Q: What is the target?

A: A response regulator transcription factor from Cyclobacterium, possibly just one domain of it.

Q: The target sequence is MKSGYRLFAIDDEPSVLLIIQHYFKEKFDVKVFSKPADAIAVMHEGNLPDIIICDLNMPDINGSEFVEFIRSSGFFAEIPLIVLSATESSEKKIDILNLGADDFMVKPFNPKELEARINSILRRSGKLAMESING

The starting binder, a 94-residue minibinder, is NKAKKKVKKKIKKIKKKGKVDEEDLEELIKIFLEFVDELYEMAGEDDKKIKTLLQQIKLVLEYGDPDFEVLEKLFKLLEEIEEKIKKEKKKRKQ

Predicted starting complex, target first:
């Protein structure tokens, strides 16, 4: 049974979206977007995620711009964000984390590792801590 | 190597059978990994994006617990990647 939490995944790479949707479908209400503008439109309609997985290198709005957008928005500012990147650059990682991303992962990624990082973030935000106590 | 034909044949056999057991998935994933490896060897040095995508698919096959529906979608994606690799080789010969 799903946790009731909503996960947004934003990536222009079809294989990434397919895997996140499949792997997390029994754990989250998963919505996938090939364009960040479509995810933003859904969020403006009031359909907010509990966590966002966002690609760094997107053609229209890159991941840095997306993180800045989310964090500068009064309504969206606290949504947990993990950024995925094909580049393993300490400078890019530091920049993204300083902009307000909660975590950074390099592609190609292991779905089990992504799950562990999502769960870690949700526990720190209080969304999963009560679940372990209540059983 | 004929991994692509093995994948296609196995998918057709599973569809005719109408159900998927665990042994079918294990065999299909094994053949898929062979197909991914073949495509990775075919890809050129300047096909870094394709090679990263193939590595991502490999991690999904190994760790993502794909079901038959996902494997069918991955087959279509691998066919598209194969077409891109063939086009790049054709351009280099011209």
């Amino acid at each position: 049974m799903k946790s009731g939490y909503r996960l947004f995944a934003i990536d222009d790479e079809p294989s990434v979206l397919l895997i996140i949707q499949h792997y997390f479908k029994e754990k989250f209400d998963v919505k996938v977007f090939s364009k960040p503008a479509d995810a933003i439109a859904v969020m403006h309609e009031g359909n907010l995620p509990d966590i966002i997985i966002c690609d760094l290198n997107m053609p229209d709005i890159n991941g840095s711009e997306f993180v800045e957008f989310i964090r500068s928005s009064g309504f969206f500012a606290e949504i947990p964000l993990i950024v995925l990147s094909a580049t393993e650059s300490s400078e890019k990682k530091i920049d993204i984390l300083n902009l307000g991303a909660d975590d950074f992962m390099v592609k190609p990624f292991n779905p089990k590792e992504l799950e562990a990082r999502i769960n870690s973030i949700l526990r720190r935000s209080g969304k999963l801590a009560m679940e372990s106590i209540n059983g | 190597n004929k991994a692509k034909k093995k994948v296609k044949k196995k998918i057709k056999k599973i569809k005719k059978k109408g159900k998927v057991d665990e042994e079918d998935l294990e065999e299909l994933i094994k053949i898929f990994l062979e197909f991914v490896d073949e495509l990775y060897e075919m890809a050129g040095e300047d096909d870094k994006k394709i090679k990263t995508l193939l590595q991502q698919i490999k991690l999904v096959l190994e760790y993502g617990d794909p079901d038959f529906e996902v494997l069918e979608k991955l087959f279509k994606l691998l066919e598209e990647i194969e077409e891109k690799i063939k086009k790049e080789k054709k351009k280099r010969k011209q």

Where do they meet?

A: The binder's third and fourth helices and their connecting loop cover the target's helical stretch from Pro14 to Lys25, nearby Asp12 and Glu13, and the segment from Lys107 to Lys112. All structures and outcomes here are computed predictions, untested by experiment.

Q: The first step changes the binder's lysine 73 to glutamate, in helix 4 against the target's Leu18. What happens?

A: It ranks level with the parent sequence, the best design so far, which stays. Glu73 still touches Leu18, so charge seems unimportant here.

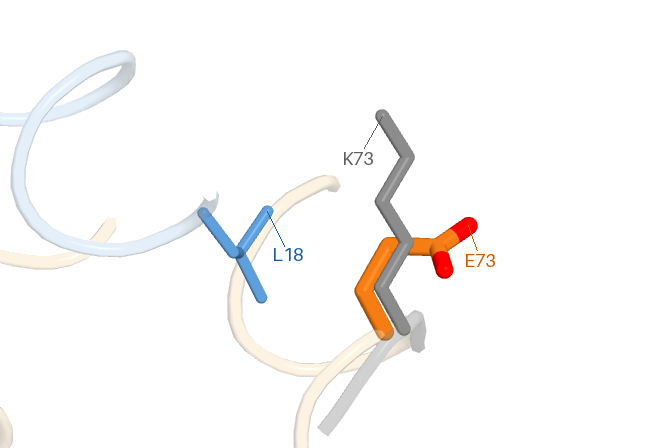
Lysine 73 to glutamate beside Leu18, with the old side chain gray, the new orange and target residues blue. Dashes in these pictures mark polar contacts in a single prediction; a bond that most other predictions lack is treated as absent in the text.

Q: And tyrosine 63 to aspartate? This helix 3 ring rests on the target's Asn110.

A: It ranks lower. Asp63 only grazes Asn110 and Lys112, and the binder's Asp67 stops packing on the target's His22, losses that may matter in this setting.

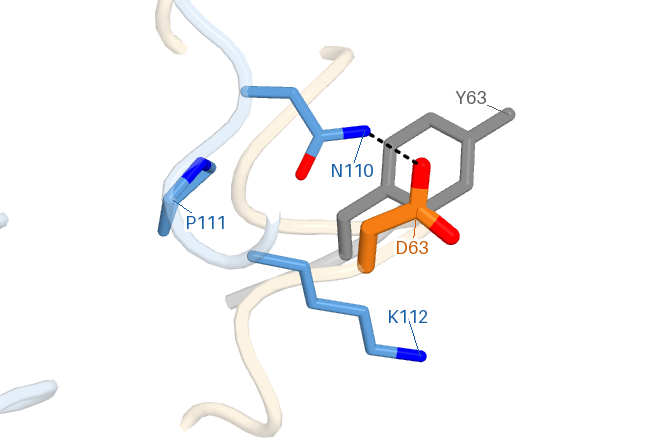
Tyrosine 63 to aspartate, with Asn110, Pro111 and Lys112.

Q: Leucine 59 to arginine, where helix 3 covers the target's Pro108 and Phe109?

A: That is predicted to impair binding. Arg59 keeps only Phe109; a charged group probably suits this nonpolar patch poorly.

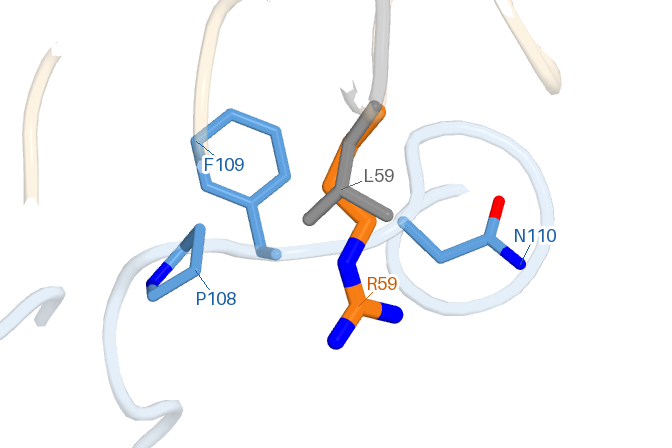
Leucine 59 to arginine, with Pro108, Phe109 and Asn110.

Q: What about glutamine 56 to isoleucine, leucine 59 to phenylalanine and valine 70 to alanine? The first two cover the target's Pro108 and Phe109, with Gln56 hydrogen-bonding to Phe109's backbone; Val70 touches its Leu18 and His22.

A: The variant ranks far lower. It has no reliable placement, and this step cannot single out a cause.

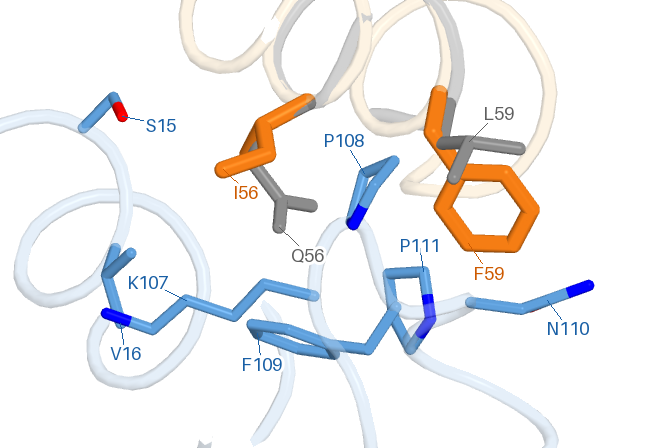
Glutamine 56 to isoleucine and leucine 59 to phenylalanine, overlaid on the parent's pose near Pro108 and Phe109.

Q: Glutamine 55 to methionine, glutamine 56 to threonine and leucine 59 to asparagine? All three touch the target's Pro108.

A: The combination is inferior by the score. Met55 keeps Pro108, Thr56 meets the target's Ile19 and Phe109, and Asn59 takes over the backbone hydrogen bond. Thinner cover on Pro108 from positions 56 and 59 may be responsible.

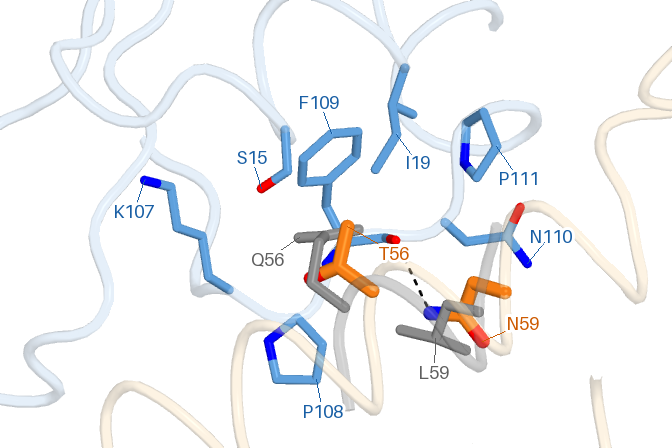
Glutamine 56 to threonine and leucine 59 to asparagine, with Ile19, Pro108 and Phe109.

Q: Leucine 59 to valine, at that same Pro108 and Phe109 patch?

A: It is predicted to bind worse. Valine is nonpolar but apparently too short, merely brushing the patch.

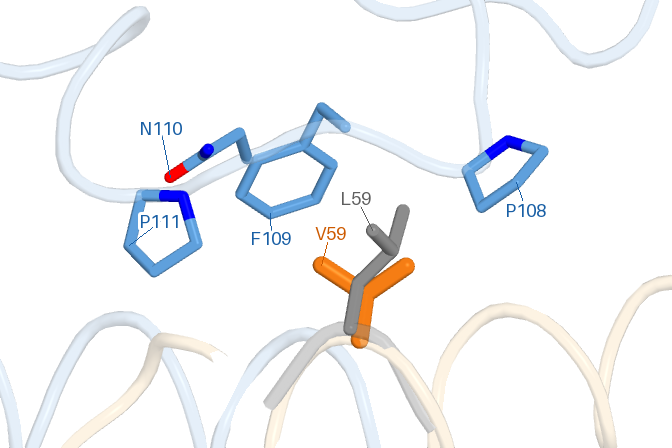
Leucine 59 to valine, with Pro108 through Pro111.

Q: Glycine 64 to glutamate? This loop residue skims the target's His22, Tyr23 and Pro111.

A: This ranks lower. Glu64 packs against Tyr23 and Pro111, but the binder's Leu59, Tyr63 and Asp65 each lose a contact. The turn may need glycine's flexibility.

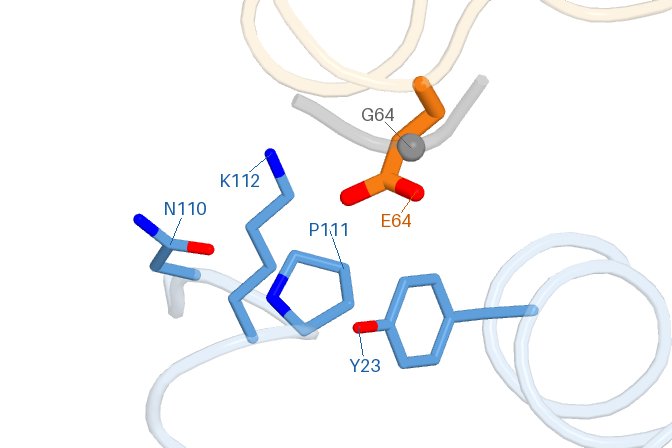
Glycine 64 to glutamate, with Tyr23 and Pro111.

Q: Leucine 53 to lysine, leucine 59 to isoleucine and valine 60 to glutamate? These helix 3 residues touch, respectively, the target's Glu13, its Pro108 and Phe109, and its Ile19.

A: The rank is about unchanged, so the parent sequence stays. Lys53 forms a salt bridge with Glu13, Ile59 keeps only Pro108, and Glu60 still meets Ile19. Gains and losses may cancel.

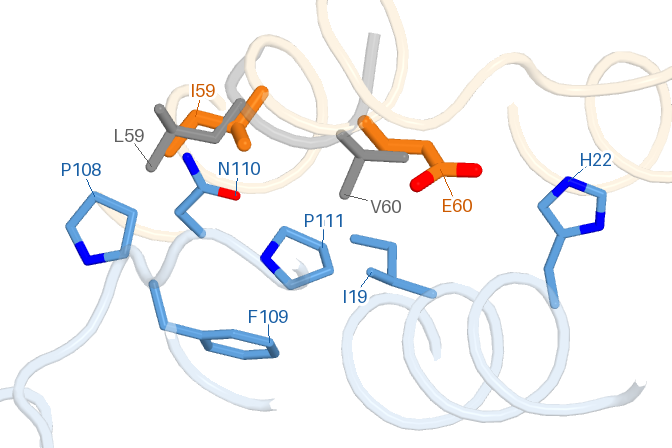
Leucine 59 to isoleucine and valine 60 to glutamate, with Ile19, Pro108 and Phe109.

Q: Leucine 53 to glutamate, at that contact with Glu13?

A: It is predicted to improve binding and becomes the parent sequence. Glu53 itself hardly touches the target, but the binder's Ile57 gains the target's Ser15, and Tyr63 its Pro111. A small shift in seating might explain the benefit.

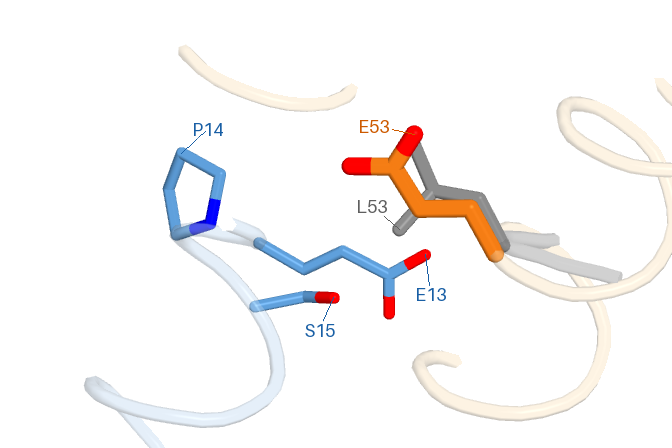
Leucine 53 to glutamate, with Glu13, Pro14 and Ser15.

Q: Lysine 49 to arginine, in helix 3, just brushing the target's Glu13?

A: It ranks about the same and is not kept. Arg49 makes a salt bridge with the target's Asp12, perhaps too exposed to water to add much.

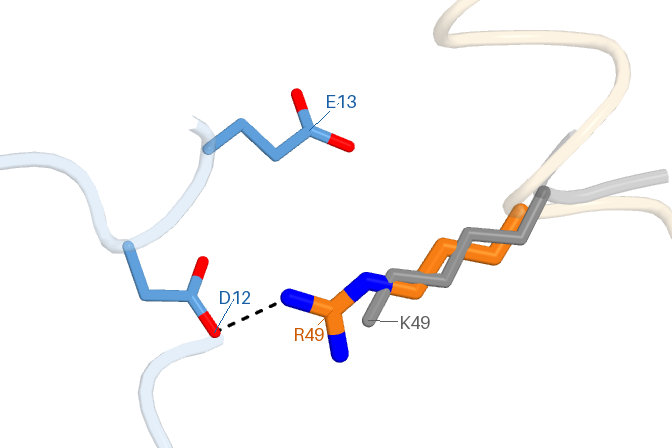
Lysine 49 to arginine, with Asp12 and Glu13.

Q: Glutamine 56 to isoleucine alone? The glutamine covers the target's Pro108 and bonds to Phe109's backbone.

A: It is predicted to bind far worse, with no dependable pose. This edit could by itself account for the earlier triple's result. A bulky, wholly nonpolar group may fit badly beside that backbone.

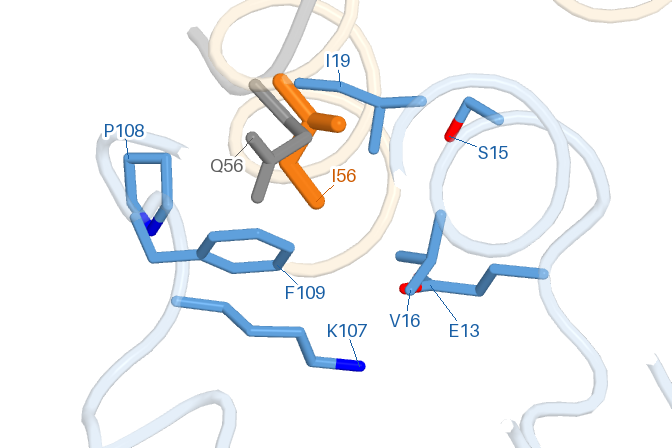
Glutamine 56 to isoleucine, with Ile19, Pro108 and Phe109.

Q: Leucine 59 to tyrosine, aspartate 67 to threonine and valine 70 to tryptophan? Leu59 covers the target's Pro108 and Phe109, the loop's Asp67 meets its His22 and Lys25, and Val70 its Leu18 and His22.

A: They tie with the parent sequence, which stays. Tyr59 adds the target's Asn110, Thr67 hydrogen-bonds to His22, and Trp70 adds Ile19 and Tyr23. Losing the Lys25 salt bridge and contacts from the binder's Gln55 and Tyr63 may offset this.

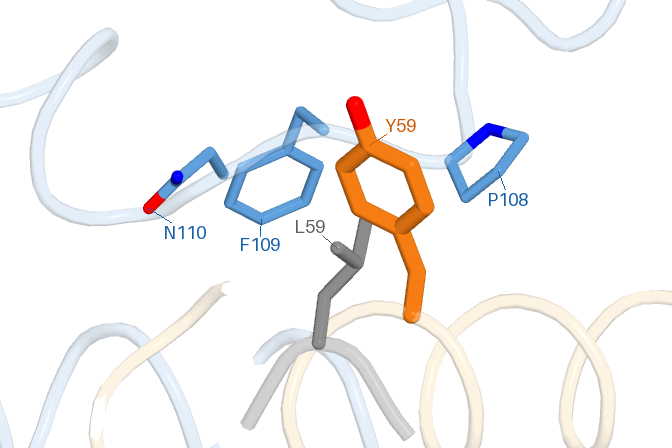
Leucine 59 to tyrosine, with Pro108, Phe109 and Asn110.

Q: Threonine 52 to tryptophan, where helix 3 touches the target's Lys107?

A: The score hardly distinguishes them, so threonine stays. Trp52 reaches the target's Glu13, Ala86 and Pro108 and bonds to Lys107's backbone, while the binder's Ile57 loses Ser15. More contact need not mean a better fit.

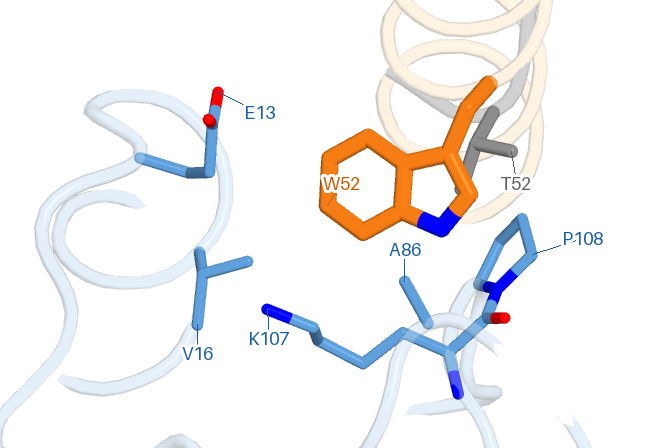
Threonine 52 to tryptophan, with Glu13, Ala86, Lys107 and Pro108.

Q: Tyrosine 63 to aspartate on the present parent sequence, where the ring touches the target's Asn110 and Pro111?

A: It ranks far higher and is carried forward. Asp63 only skims Asn110 and Lys112, but the binder's Lys49 pairs with the target's Asp12, Glu53 meets its Ser15 and Gln56 its Ile19, while some loop contacts go. This edit ranked lower with leucine at 53, so the two positions appear coupled, perhaps through how helix 3 sits.

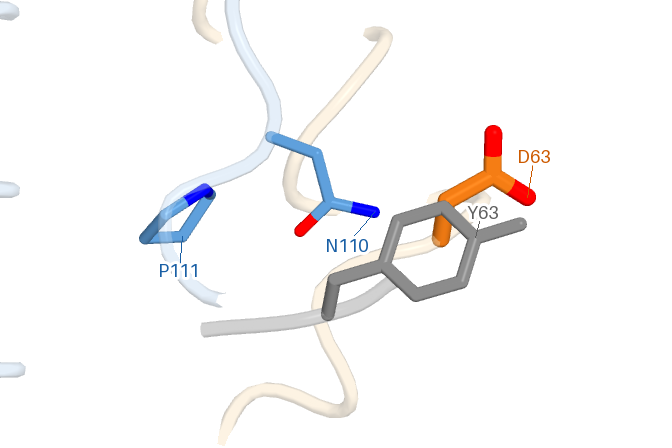
Tyrosine 63 to aspartate, with Asn110 and Pro111.

Q: Glutamine 56 to threonine, leucine 59 to asparagine and aspartate 63 to tyrosine? The first two cover the target's Pro108 and Phe109, and Asp63 lies near its Lys112.

A: The set is far inferior by the score. Thr56 moves to the target's Ser15 and Val16, Asn59 only bonds to Phe109's backbone, and Tyr63 regains Asn110 and Pro111. Uncovering the nonpolar patch and reversing the last gain could both contribute.

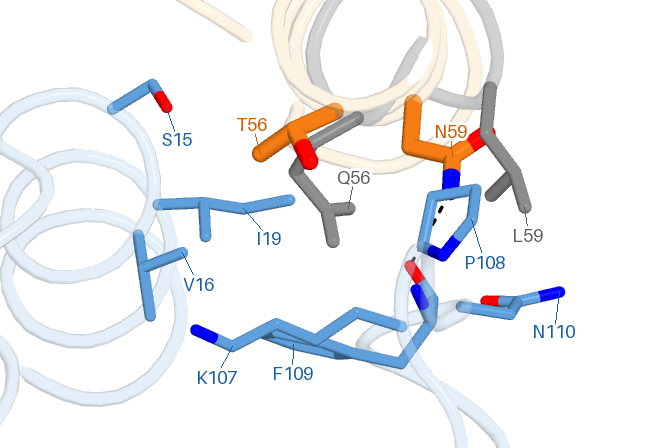
Glutamine 56 to threonine and leucine 59 to asparagine, with Ser15, Val16 and Phe109.

Q: Leucine 59 to asparagine alone? The leucine now spans the target's Pro108, Phe109 and Asn110.

A: It is predicted to impair binding greatly. Asn59 bonds to Phe109's backbone, which apparently cannot replace leucine's packing.

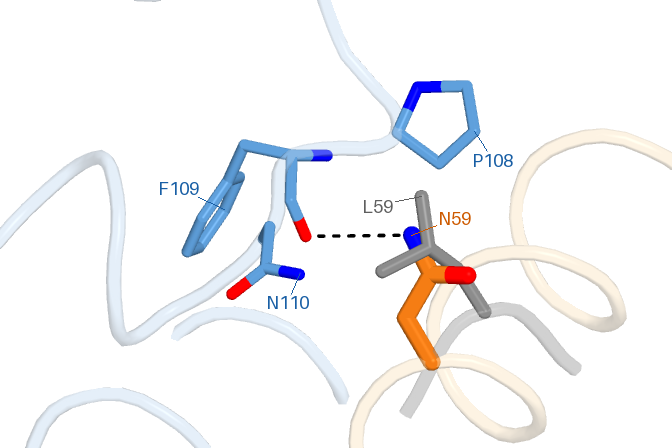
Leucine 59 to asparagine, with Pro108, Phe109 and Asn110.

Q: Glutamine 56 to threonine, valine 60 to tyrosine and leucine 77 to isoleucine? On the target, Gln56 touches Ile19, Pro108 and Phe109; Val60 touches Ile19, Tyr23 and Pro111; and Leu77, in helix 4, touches Pro14, Ser15 and Leu18.

A: This is superior by the score and becomes the parent sequence. Thr56 packs on Pro108 and Phe109 without the backbone bond, which is evidently dispensable here. Tyr60 lies against Ile19 and hydrogen-bonds to the target's His22, while Ile77 keeps leucine's partners. No edit can be credited separately.

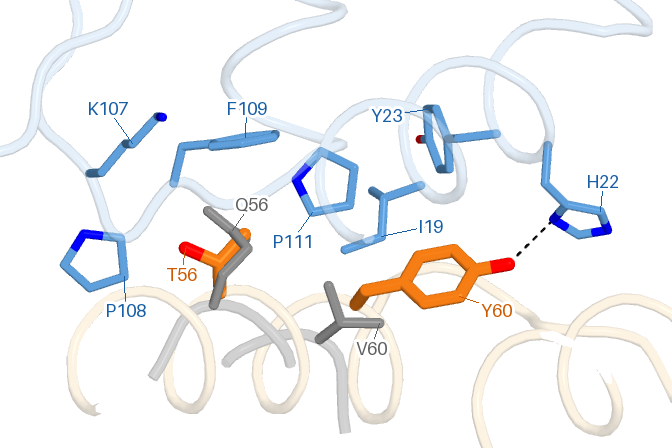
Glutamine 56 to threonine and valine 60 to tyrosine, with Ile19, His22, Pro108 and Phe109.

Q: Tyrosine 60 to methionine, at that contact with Ile19 and His22?

A: It ranks lower, so tyrosine stays. Met60 touches both but loses the hydrogen bond to His22, suggesting that the hydroxyl or ring matters.

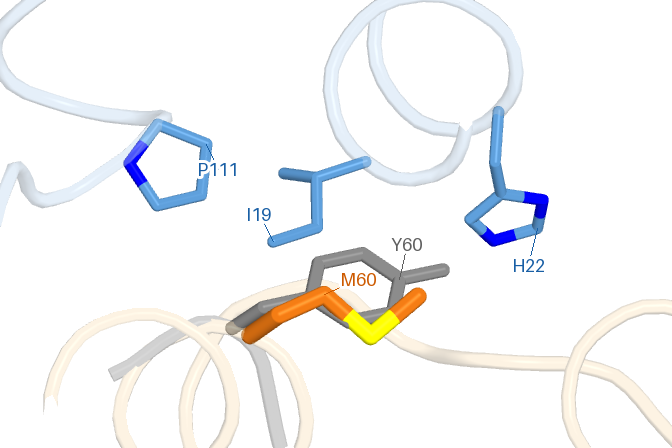
Tyrosine 60 to methionine, with Ile19, His22 and Pro111.

Q: Which design is best overall?

A: The one carrying Glu53, Thr56, Tyr60, Asp63 and Ile77. It ranks far higher than the start and has a confidently predicted interface.

Its sequence is NKAKKKVKKKIKKIKKKGKVDEEDLEELIKIFLEFVDELYEMAGEDDKKIKTELQTIKLYLEDGDPDFEVLEKLFKILEEIEEKIKKEKKKRKQ

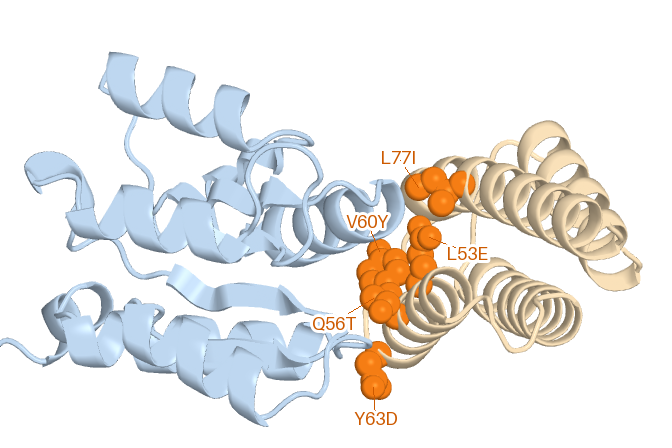
The final complex, target pale blue and binder pale orange, with side chains that differ from the start as orange spheres.

Q: What does this target want from a binder?

A: The predictions favor a leucine-like side chain at binder position 59 over the target's Pro108 and Phe109, with polar glutamine or threonine at 56. They favor tyrosine at 60 against the target's Ile19 and His22, and aspartate at 63 near its Asn110 and Lys112 when paired with glutamate at 53. The binder's nonpolar Val70, Leu74 and Ile77 cover the target's Leu18, while Lys49 and Asp67 supply flanking salt bridges.

They disfavor isoleucine at 56, valine, asparagine or arginine at 59, and glutamate in place of Gly64. Extra bulk or salt bridges at the rim bring no clear gain, and an edit's value can reverse once another position changes.